Design review of a minibinder against a CDI immunity protein

The target is a CDI immunity protein domain-containing protein from Pseudomonadota: MNEYLFENINYENDDEWVLKDFFNSLHLQGKLLYGVDNIIKRCGFVINETYCHYPDLQDIDPEFHFEGIMFGVWEGEKIVPEAIGFKYTKLACEKYLKLHPEDSNKVNEFLEKILS

The starting binder has 81 residues: GPRNLPIDPERRELVERLFSEAARGESPDPELIEAVAAFYERLREKGVTSFEDFDPSDYIKAWKILRDAMKRLYERERRAQ

This is the structural model for those sequences.
Amino acid sequence: MNEYLFENINYENDDEWVLKDFFNSLHLQGKLLYGVDNIIKRCGFVINETYCHYPDLQDIDPEFHFEGIMFGVWEGEKIVPEAIGFKYTKLACEKYLKLHPEDSNKVNEFLEKILS
Amino acid sequence: GPRNLPIDPERRELVERLFSEAARGESPDPELIEAVAAFYERLREKGVTSFEDFDPSDYIKAWKILRDAMKRLYERERRAQ
Repeated sequence: MNEYLFENINYENDDEWVLKDFFNSLHLQGKLLYGVDNIIKRCGFVINETYCHYPDLQDIDPEFHFEGIMFGVWEGEKIVPEAIGFKYTKLACEKYLKLHPEDSNKVNEFLEKILS
Repeated sequence: GPRNLPIDPERRELVERLFSEAARGESPDPELIEAVAAFYERLREKGVTSFEDFDPSDYIKAWKILRDAMKRLYERERRAQ
């Protein structure tokens, strides 16, 4: 049984390994759909060592004065353009659907929101 | 309405406890004590007085502070062996 959404990650040469680990971590924790919902709503969240955040220009601390979407896991953090973040969110949803066809209604709802 | 802060309740309680201890100087990690002090100063500037009022930025910062402290602890234990 394959528990990972993204397999065979080349950590040395894959510029987006943080995003793949992020979605794999959410899936392993049973939180993939919860995480996708928050990403679509542009709501930052933390689930154990795994986090996602959007720019917060109202915060005095410059840490969140970035452009794009922040993805984090225990081993690393990456800020990517929104287009890249939603590309991988869509891919994660598609892979999740193959493993969990019983959730098709909810996943398709998310996919429609990502594409709109 | 309240911000959506999807934070694991057990992790919220852990952060609150460890930060309170560090704020009282009850930690052997001087970097943690310093980071928590700076974090609370920023909260005061925002008028945030309770963990219940944290926005996502507050929780993510708090978690990163704790994570960095844990990484320092693990590294120190590794070197001592």

The site combines a stretch of strand and loop, target G44 to E49, with the aromatic side chains of target Y51, H53, F64 and W74 and an acidic loop carrying target D59, D61 and E63. The binder's third helix makes most of the starting contacts, with others coming from its N-terminal loop and first two helices. All structures here, and all gains, losses and ties, are computed rather than measured.

The first round changes P to R at position 6, in the binder's N-terminal loop, and scores about level with the starting design. Proline rests against target Y34, G44 and F45. In a shifted pose, arginine hydrogen-bonds to target N38 and pairs its backbone with target G44, but sits near the positive charge of target K41. Gains and costs may cancel, and proline stays.

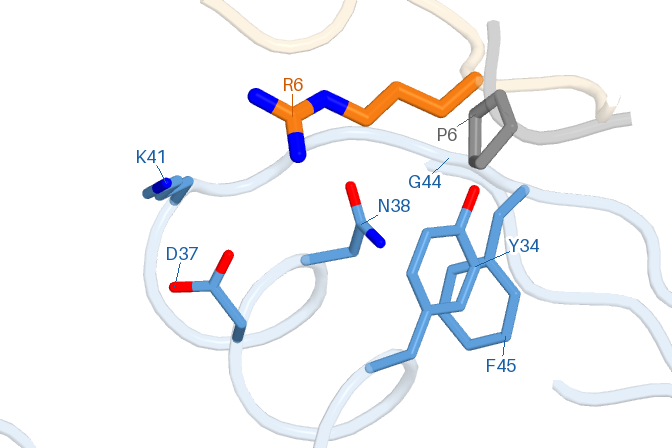
P to R at position 6 near target Y34, N38, K41 and G44, with the old side chain gray, the new one orange and target residues blue. Here and below, any dashes link polar atoms that lie close in one sampled model; some don't hold up in repeat predictions, and the text doesn't count them.

Round 2 tries W to H at position 63, in helix 3, and the predicted effect is neutral. Tryptophan lies against target V46, N48 and E49 and hydrogen-bonds to the N48 backbone, while histidine keeps only V46. The pose shifts and binder I7 and D8 pick up contacts with the same stretch, which may compensate. Tryptophan is retained.

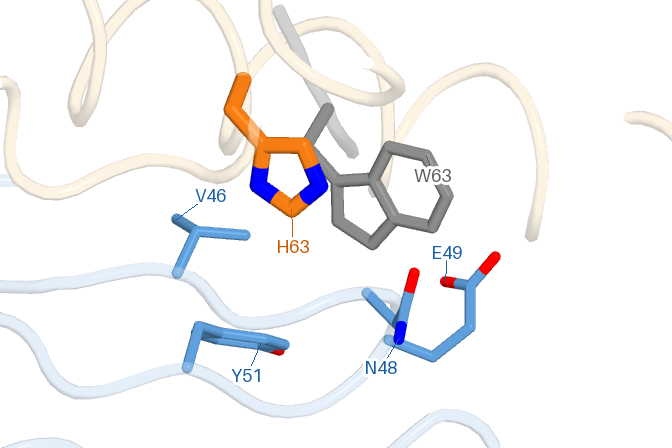
W to H at position 63, with target V46, N48, E49 and Y51.

With R to F at position 42, in helix 2, round 3 scores below the starting design. Arginine only grazes target I60, D61 and P62, and phenylalanine makes no lasting contact. Losing a positive charge near the acidic loop could matter, though contacts this faint explain little.

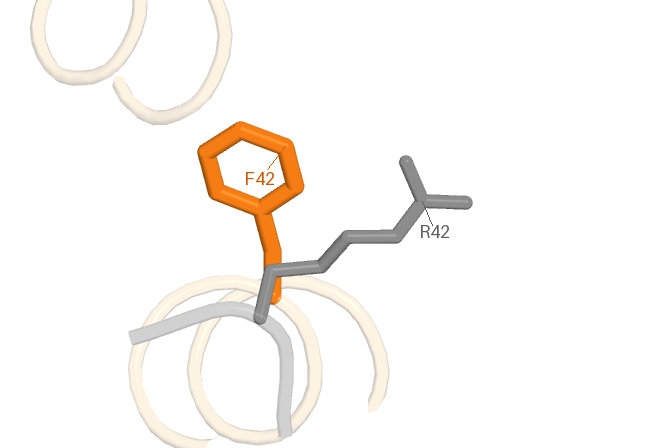
R to F at position 42, with the old binder laid onto the new pose and no target residue close enough to draw.

Round 4 changes L to V at position 5, in the N-terminal loop, and the modelled interface improves. Leucine has no steady partner, whereas valine settles against target F45 and V46, suggesting that a short, branched side chain fits this strand better. Binder R42 and K61 also gain salt bridges to target D59 and E63, respectively. This becomes the best design so far.

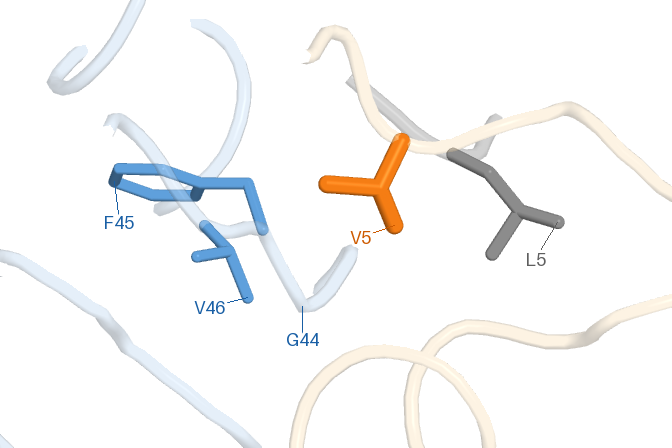
L to V at position 5, beside target G44, F45 and V46.

Round 5 pairs R to Y at position 42 with R to M at position 67, in helix 3, and scores far below the best design so far. Tyrosine hydrogen-bonds to target D59 but gives up arginine's salt bridges to D59 and D61. Methionine keeps contact with target W74 but loses the hydrogen bond to target Y51, and the pose shifts. Removing two positive charges from a binder facing an acidic surface is a plausible cause, though the mutations cannot be separated.

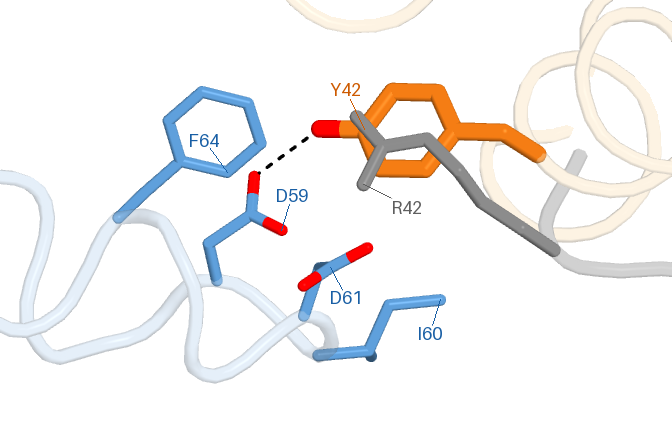
R to Y at position 42, with target D59, I60, D61 and F64.

Round 6 combines R to L at position 11, in helix 1, with D to R at position 58, in helix 3. By the model, the variant is far less likely to bind. Beforehand, binder R11 hydrogen-bonds to target N48 and forms a salt bridge with target E49, while binder D58 sits near the like-charged target D59. The variant cannot be placed reliably on the target, so there are no new contacts to show which mutation is responsible.

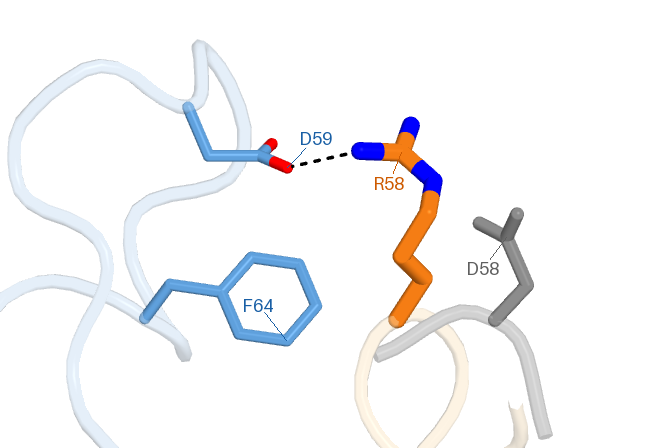
D to R at position 58, with target D59 and F64.

In round 7, S to Y at position 57, in helix 3, has a negative predicted effect. Serine hydrogen-bonds to target H53 and D56. Tyrosine trades those bonds for packing against target V46 and H53, and both side chains touch target F64. The pose shifts and binder R42 loses its salt bridge to target D59, so the ring may be too bulky here.

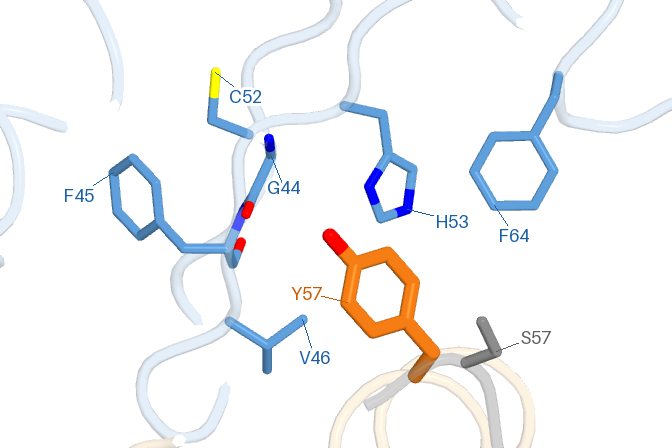
S to Y at position 57 near target V46, H53 and F64, with the old binder laid onto the new pose.

Round 8 makes two mutations in helix 3, P to V at position 56 and Y to W at position 59, and scores far above the best design so far. Proline touches only target G44, while valine also reaches F45, V46 and H53. Tryptophan rests on target V46, which tyrosine hardly reaches. Binder N4 also gains hydrogen bonds to target Y34, N38 and the G44 backbone. Fuller nonpolar cover of the strand probably helps, although neither mutation is tested alone. Both are carried forward.

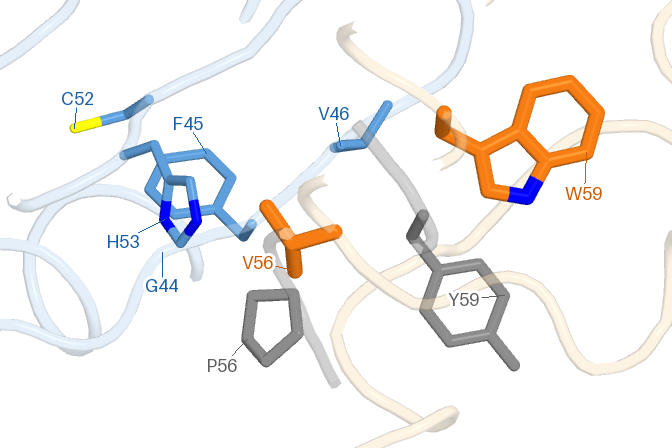
P to V at position 56 and Y to W at position 59, with target G44, F45, V46 and H53.

Round 9 tries I to V at position 60, in helix 3, and the modelled interface deteriorates. The binder's isoleucine fits among target Y51, H53, F64 and M70. Valine, one carbon smaller, keeps the aromatic contacts but no longer reaches target M70, which suggests an underfilled pocket. Binder N4 also loses some of its hydrogen bonds.

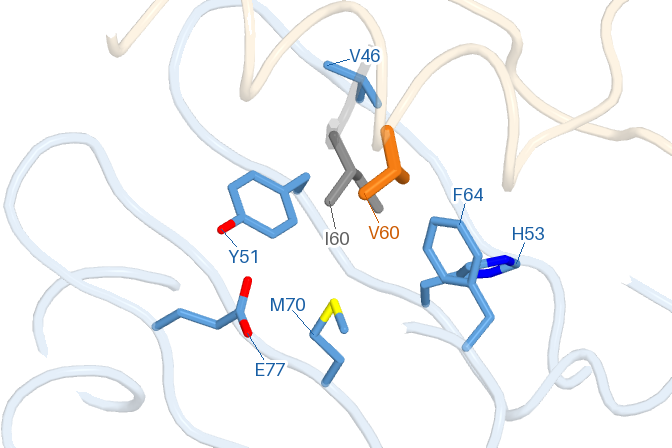
I to V at binder position 60, among target Y51, H53, F64 and M70.

For round 10, V to E at position 56 comes with W to R at position 63, and the predicted effect is strongly negative. Glutamate loses target H53 and puts a charge against the nonpolar target F45 and V46. Arginine exchanges contacts with target N48 and W74 for Y51 and a bond to the E49 backbone. Burying the acid and removing the aromatic ring could both be costly, in unknown shares.

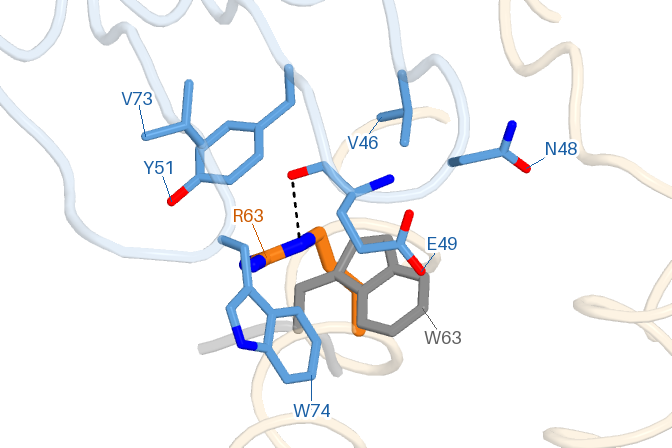
W to R at position 63, with target N48, E49, Y51 and W74.

E to N at position 45, in helix 2, leaves the modelled interface about as good in round 11. Glutamate leans on target I60 and asparagine has no steady contact, so that touch appears dispensable. The mutation is not kept.

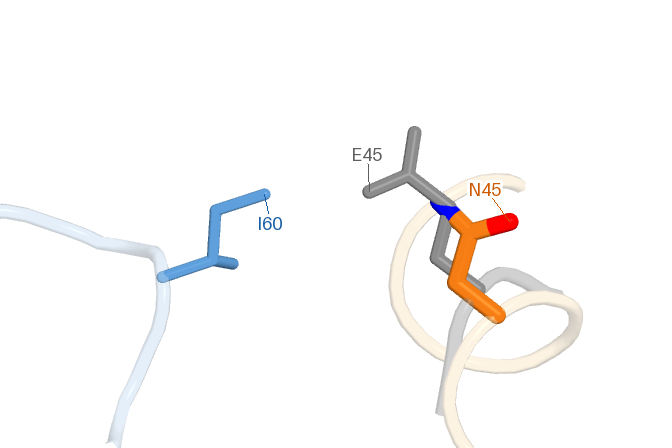
E to N at position 45, near target I60.

Round 12 changes K to L at position 46, also in helix 2, and scores about the same as the best design so far. Lysine skims target D59 and I60, while leucine sits against target I60. The added nonpolar contact brings no evident benefit, and lysine stays.

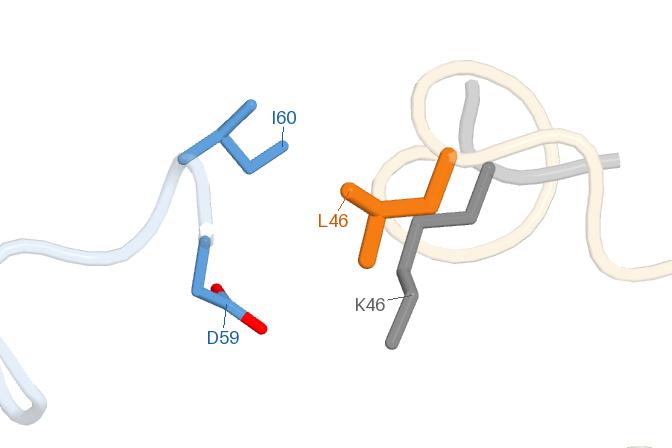
K to L at position 46, near target D59 and I60.

Round 13 joins V to L at position 5 with S to M at position 57, giving a design less likely to bind, by the model. Leucine only brushes target V46, and neighbouring binder N4 loses its hydrogen bonds to target Y34, N38 and G44. Methionine touches target H53 and D59 but cannot replace serine's hydrogen bonds to them. Either mutation could contribute, in keeping with rounds 4 and 7.

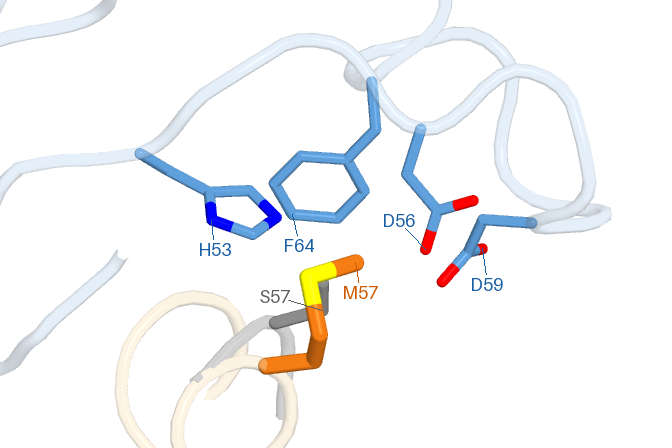
S to M at position 57, with target H53, D56, D59 and F64.

In round 14, E to L at position 45 has a neutral predicted effect. Leucine lies against target I60 as glutamate does, so the charge seems to matter little here. Glutamate remains.

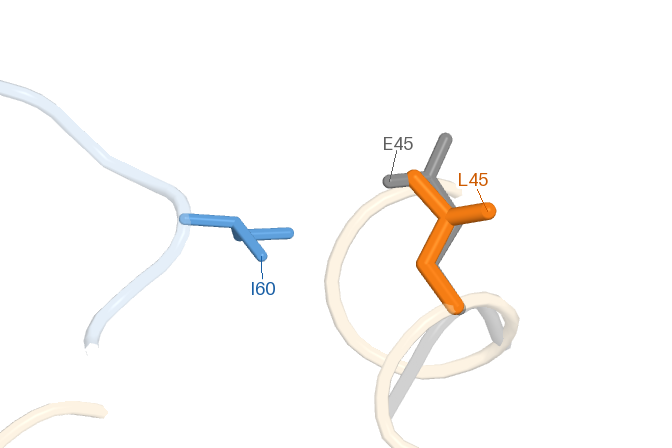
E to L at position 45, beside target I60.

Round 15 combines S to N at position 57 with L to H at position 66, both in helix 3, and scores below the best design so far. Asparagine keeps the hydrogen bonds to target H53 and D59 and adds one to D56, and histidine touches target W74 as leucine does. These contacts do not explain the decline. Elsewhere, binder R11, K64 and R67 lose packing against target E49, E77 and Y51, respectively, perhaps reflecting a looser fit.

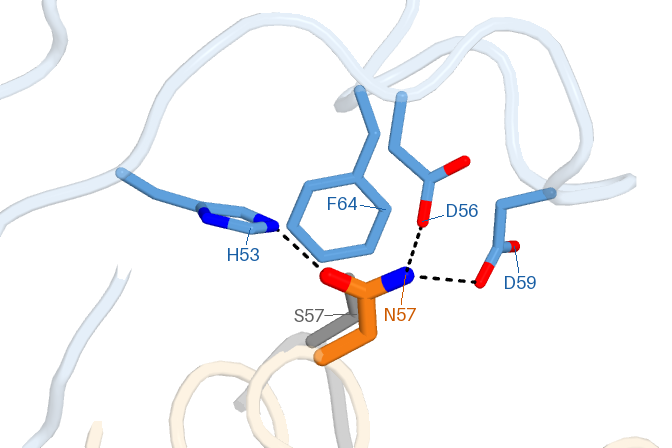
S to N at position 57, with target H53, D56, D59 and F64.

With V to E at position 5 in round 16, the modelled interface deteriorates. Valine's contact with target V46 gives way to a glancing one with target Y34, and binder N4 again loses its hydrogen bonds to target Y34, N38 and G44. Valine may seat this loop better than either glutamate or leucine.

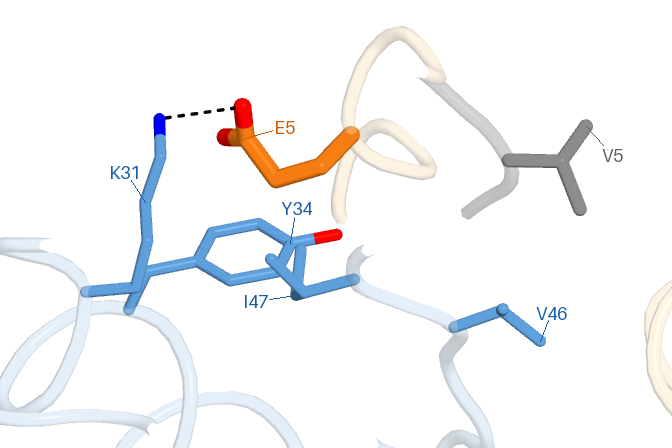
V to E at position 5 near target K31, Y34, V46 and I47, with the old binder laid onto the new pose.

Round 17 changes D to N at position 8, in the N-terminal loop, and the design is about as likely to bind, by the model. Asparagine keeps the backbone hydrogen bond to target N48 but loses aspartate's other contacts with it. The backbone bond may be the part that counts, and aspartate stays.

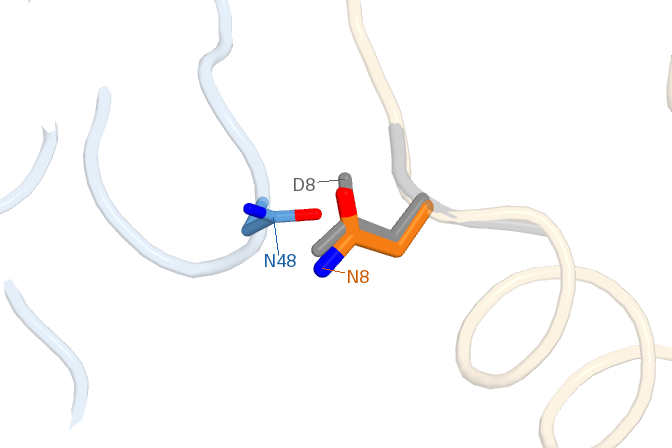
D to N at position 8, beside target N48.

E to H at position 45 scores level with the best design so far in round 18. Histidine preserves the contact with target I60. Some contacts elsewhere lapse without evident cost, including the hydrogen bond from binder S57 to target D59. The mutation is not adopted.

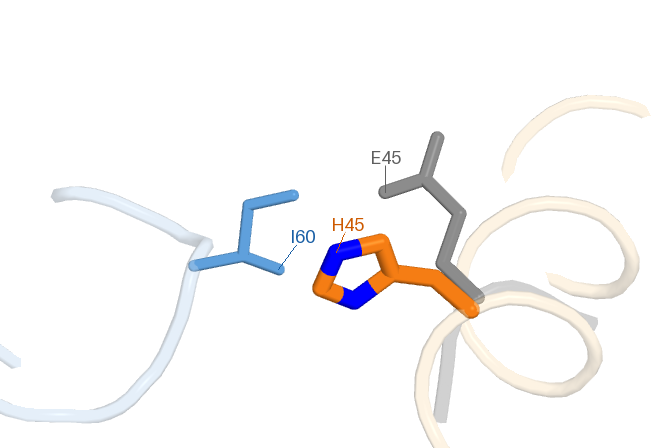
E to H at position 45, beside target I60.

Round 19 tries P to E at position 6, and the predicted effect is positive. By now proline lies against target I47 and pairs its backbone with target N48. Glutamate keeps both contacts and adds a salt bridge to target K31 and a backbone bond to target V46, although binder V5 loses its packing on V46. The gain plausibly comes from the complementary charge and from a backbone NH, which proline lacks. Arginine also offers that NH and is neutral in round 1, hinting that charge matters, but the loop sits differently there. The mutation is kept.

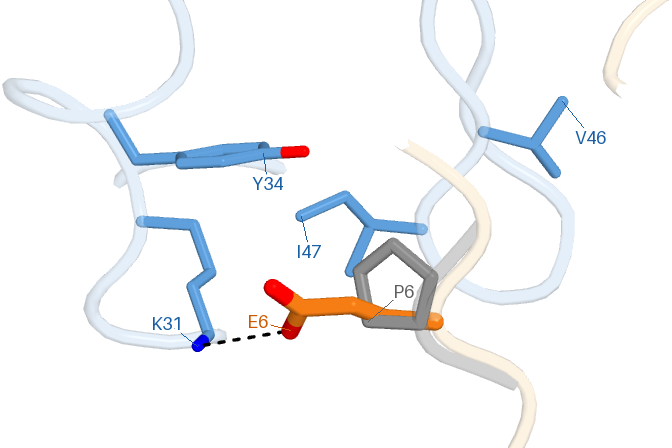
P to E at position 6, with target K31, Y34, V46 and I47.

The best design overall is the one from round 19: GPRNVEIDPERRELVERLFSEAARGESPDPELIEAVAAFYERLREKGVTSFEDFDVSDWIKAWKILRDAMKRLYERERRAQ

It carries V5, E6, V56 and W59, scores far above the starting design and has a confidently predicted interface.

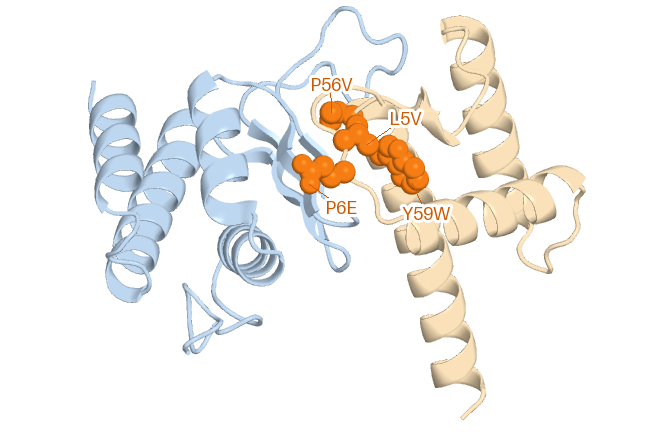
The final complex, with the target pale blue, the binder pale orange and side chains that differ from the start as orange spheres.

The predictions favor a binder that covers the target's nonpolar surface with helix 3. That means valine at 56 and tryptophan at 59, supported as a pair, over target V46, and isoleucine at 60, long enough to reach target M70. Binder W63, L66, R67 and M70 gather around target W74. Position 57 does best as a small, polar serine, since every variant with a larger residue there scores lower, though only tyrosine is tested alone.

Around this core, the predictions favor an N-terminal loop whose backbone pairs with target V46 and N48, with a hydrogen-bonding asparagine at 4, valine at 5 and glutamate at 6 facing target K31. They also favor keeping positive side chains opposite the target's acids: binder R11 at target E49, and binder R42, K61 and K64 along target D59, D61, E63 and E77. Binder positions 8, 45 and 46 tolerate the substitutions tried without gaining from them. The changes to avoid are enlarging position 57, shortening position 60, placing leucine or glutamate at 5 and removing the arginine at 42. On the weaker evidence of paired mutations, the predictions also disfavor removing the arginines at 11 and 67 or putting charges at 56 and 63.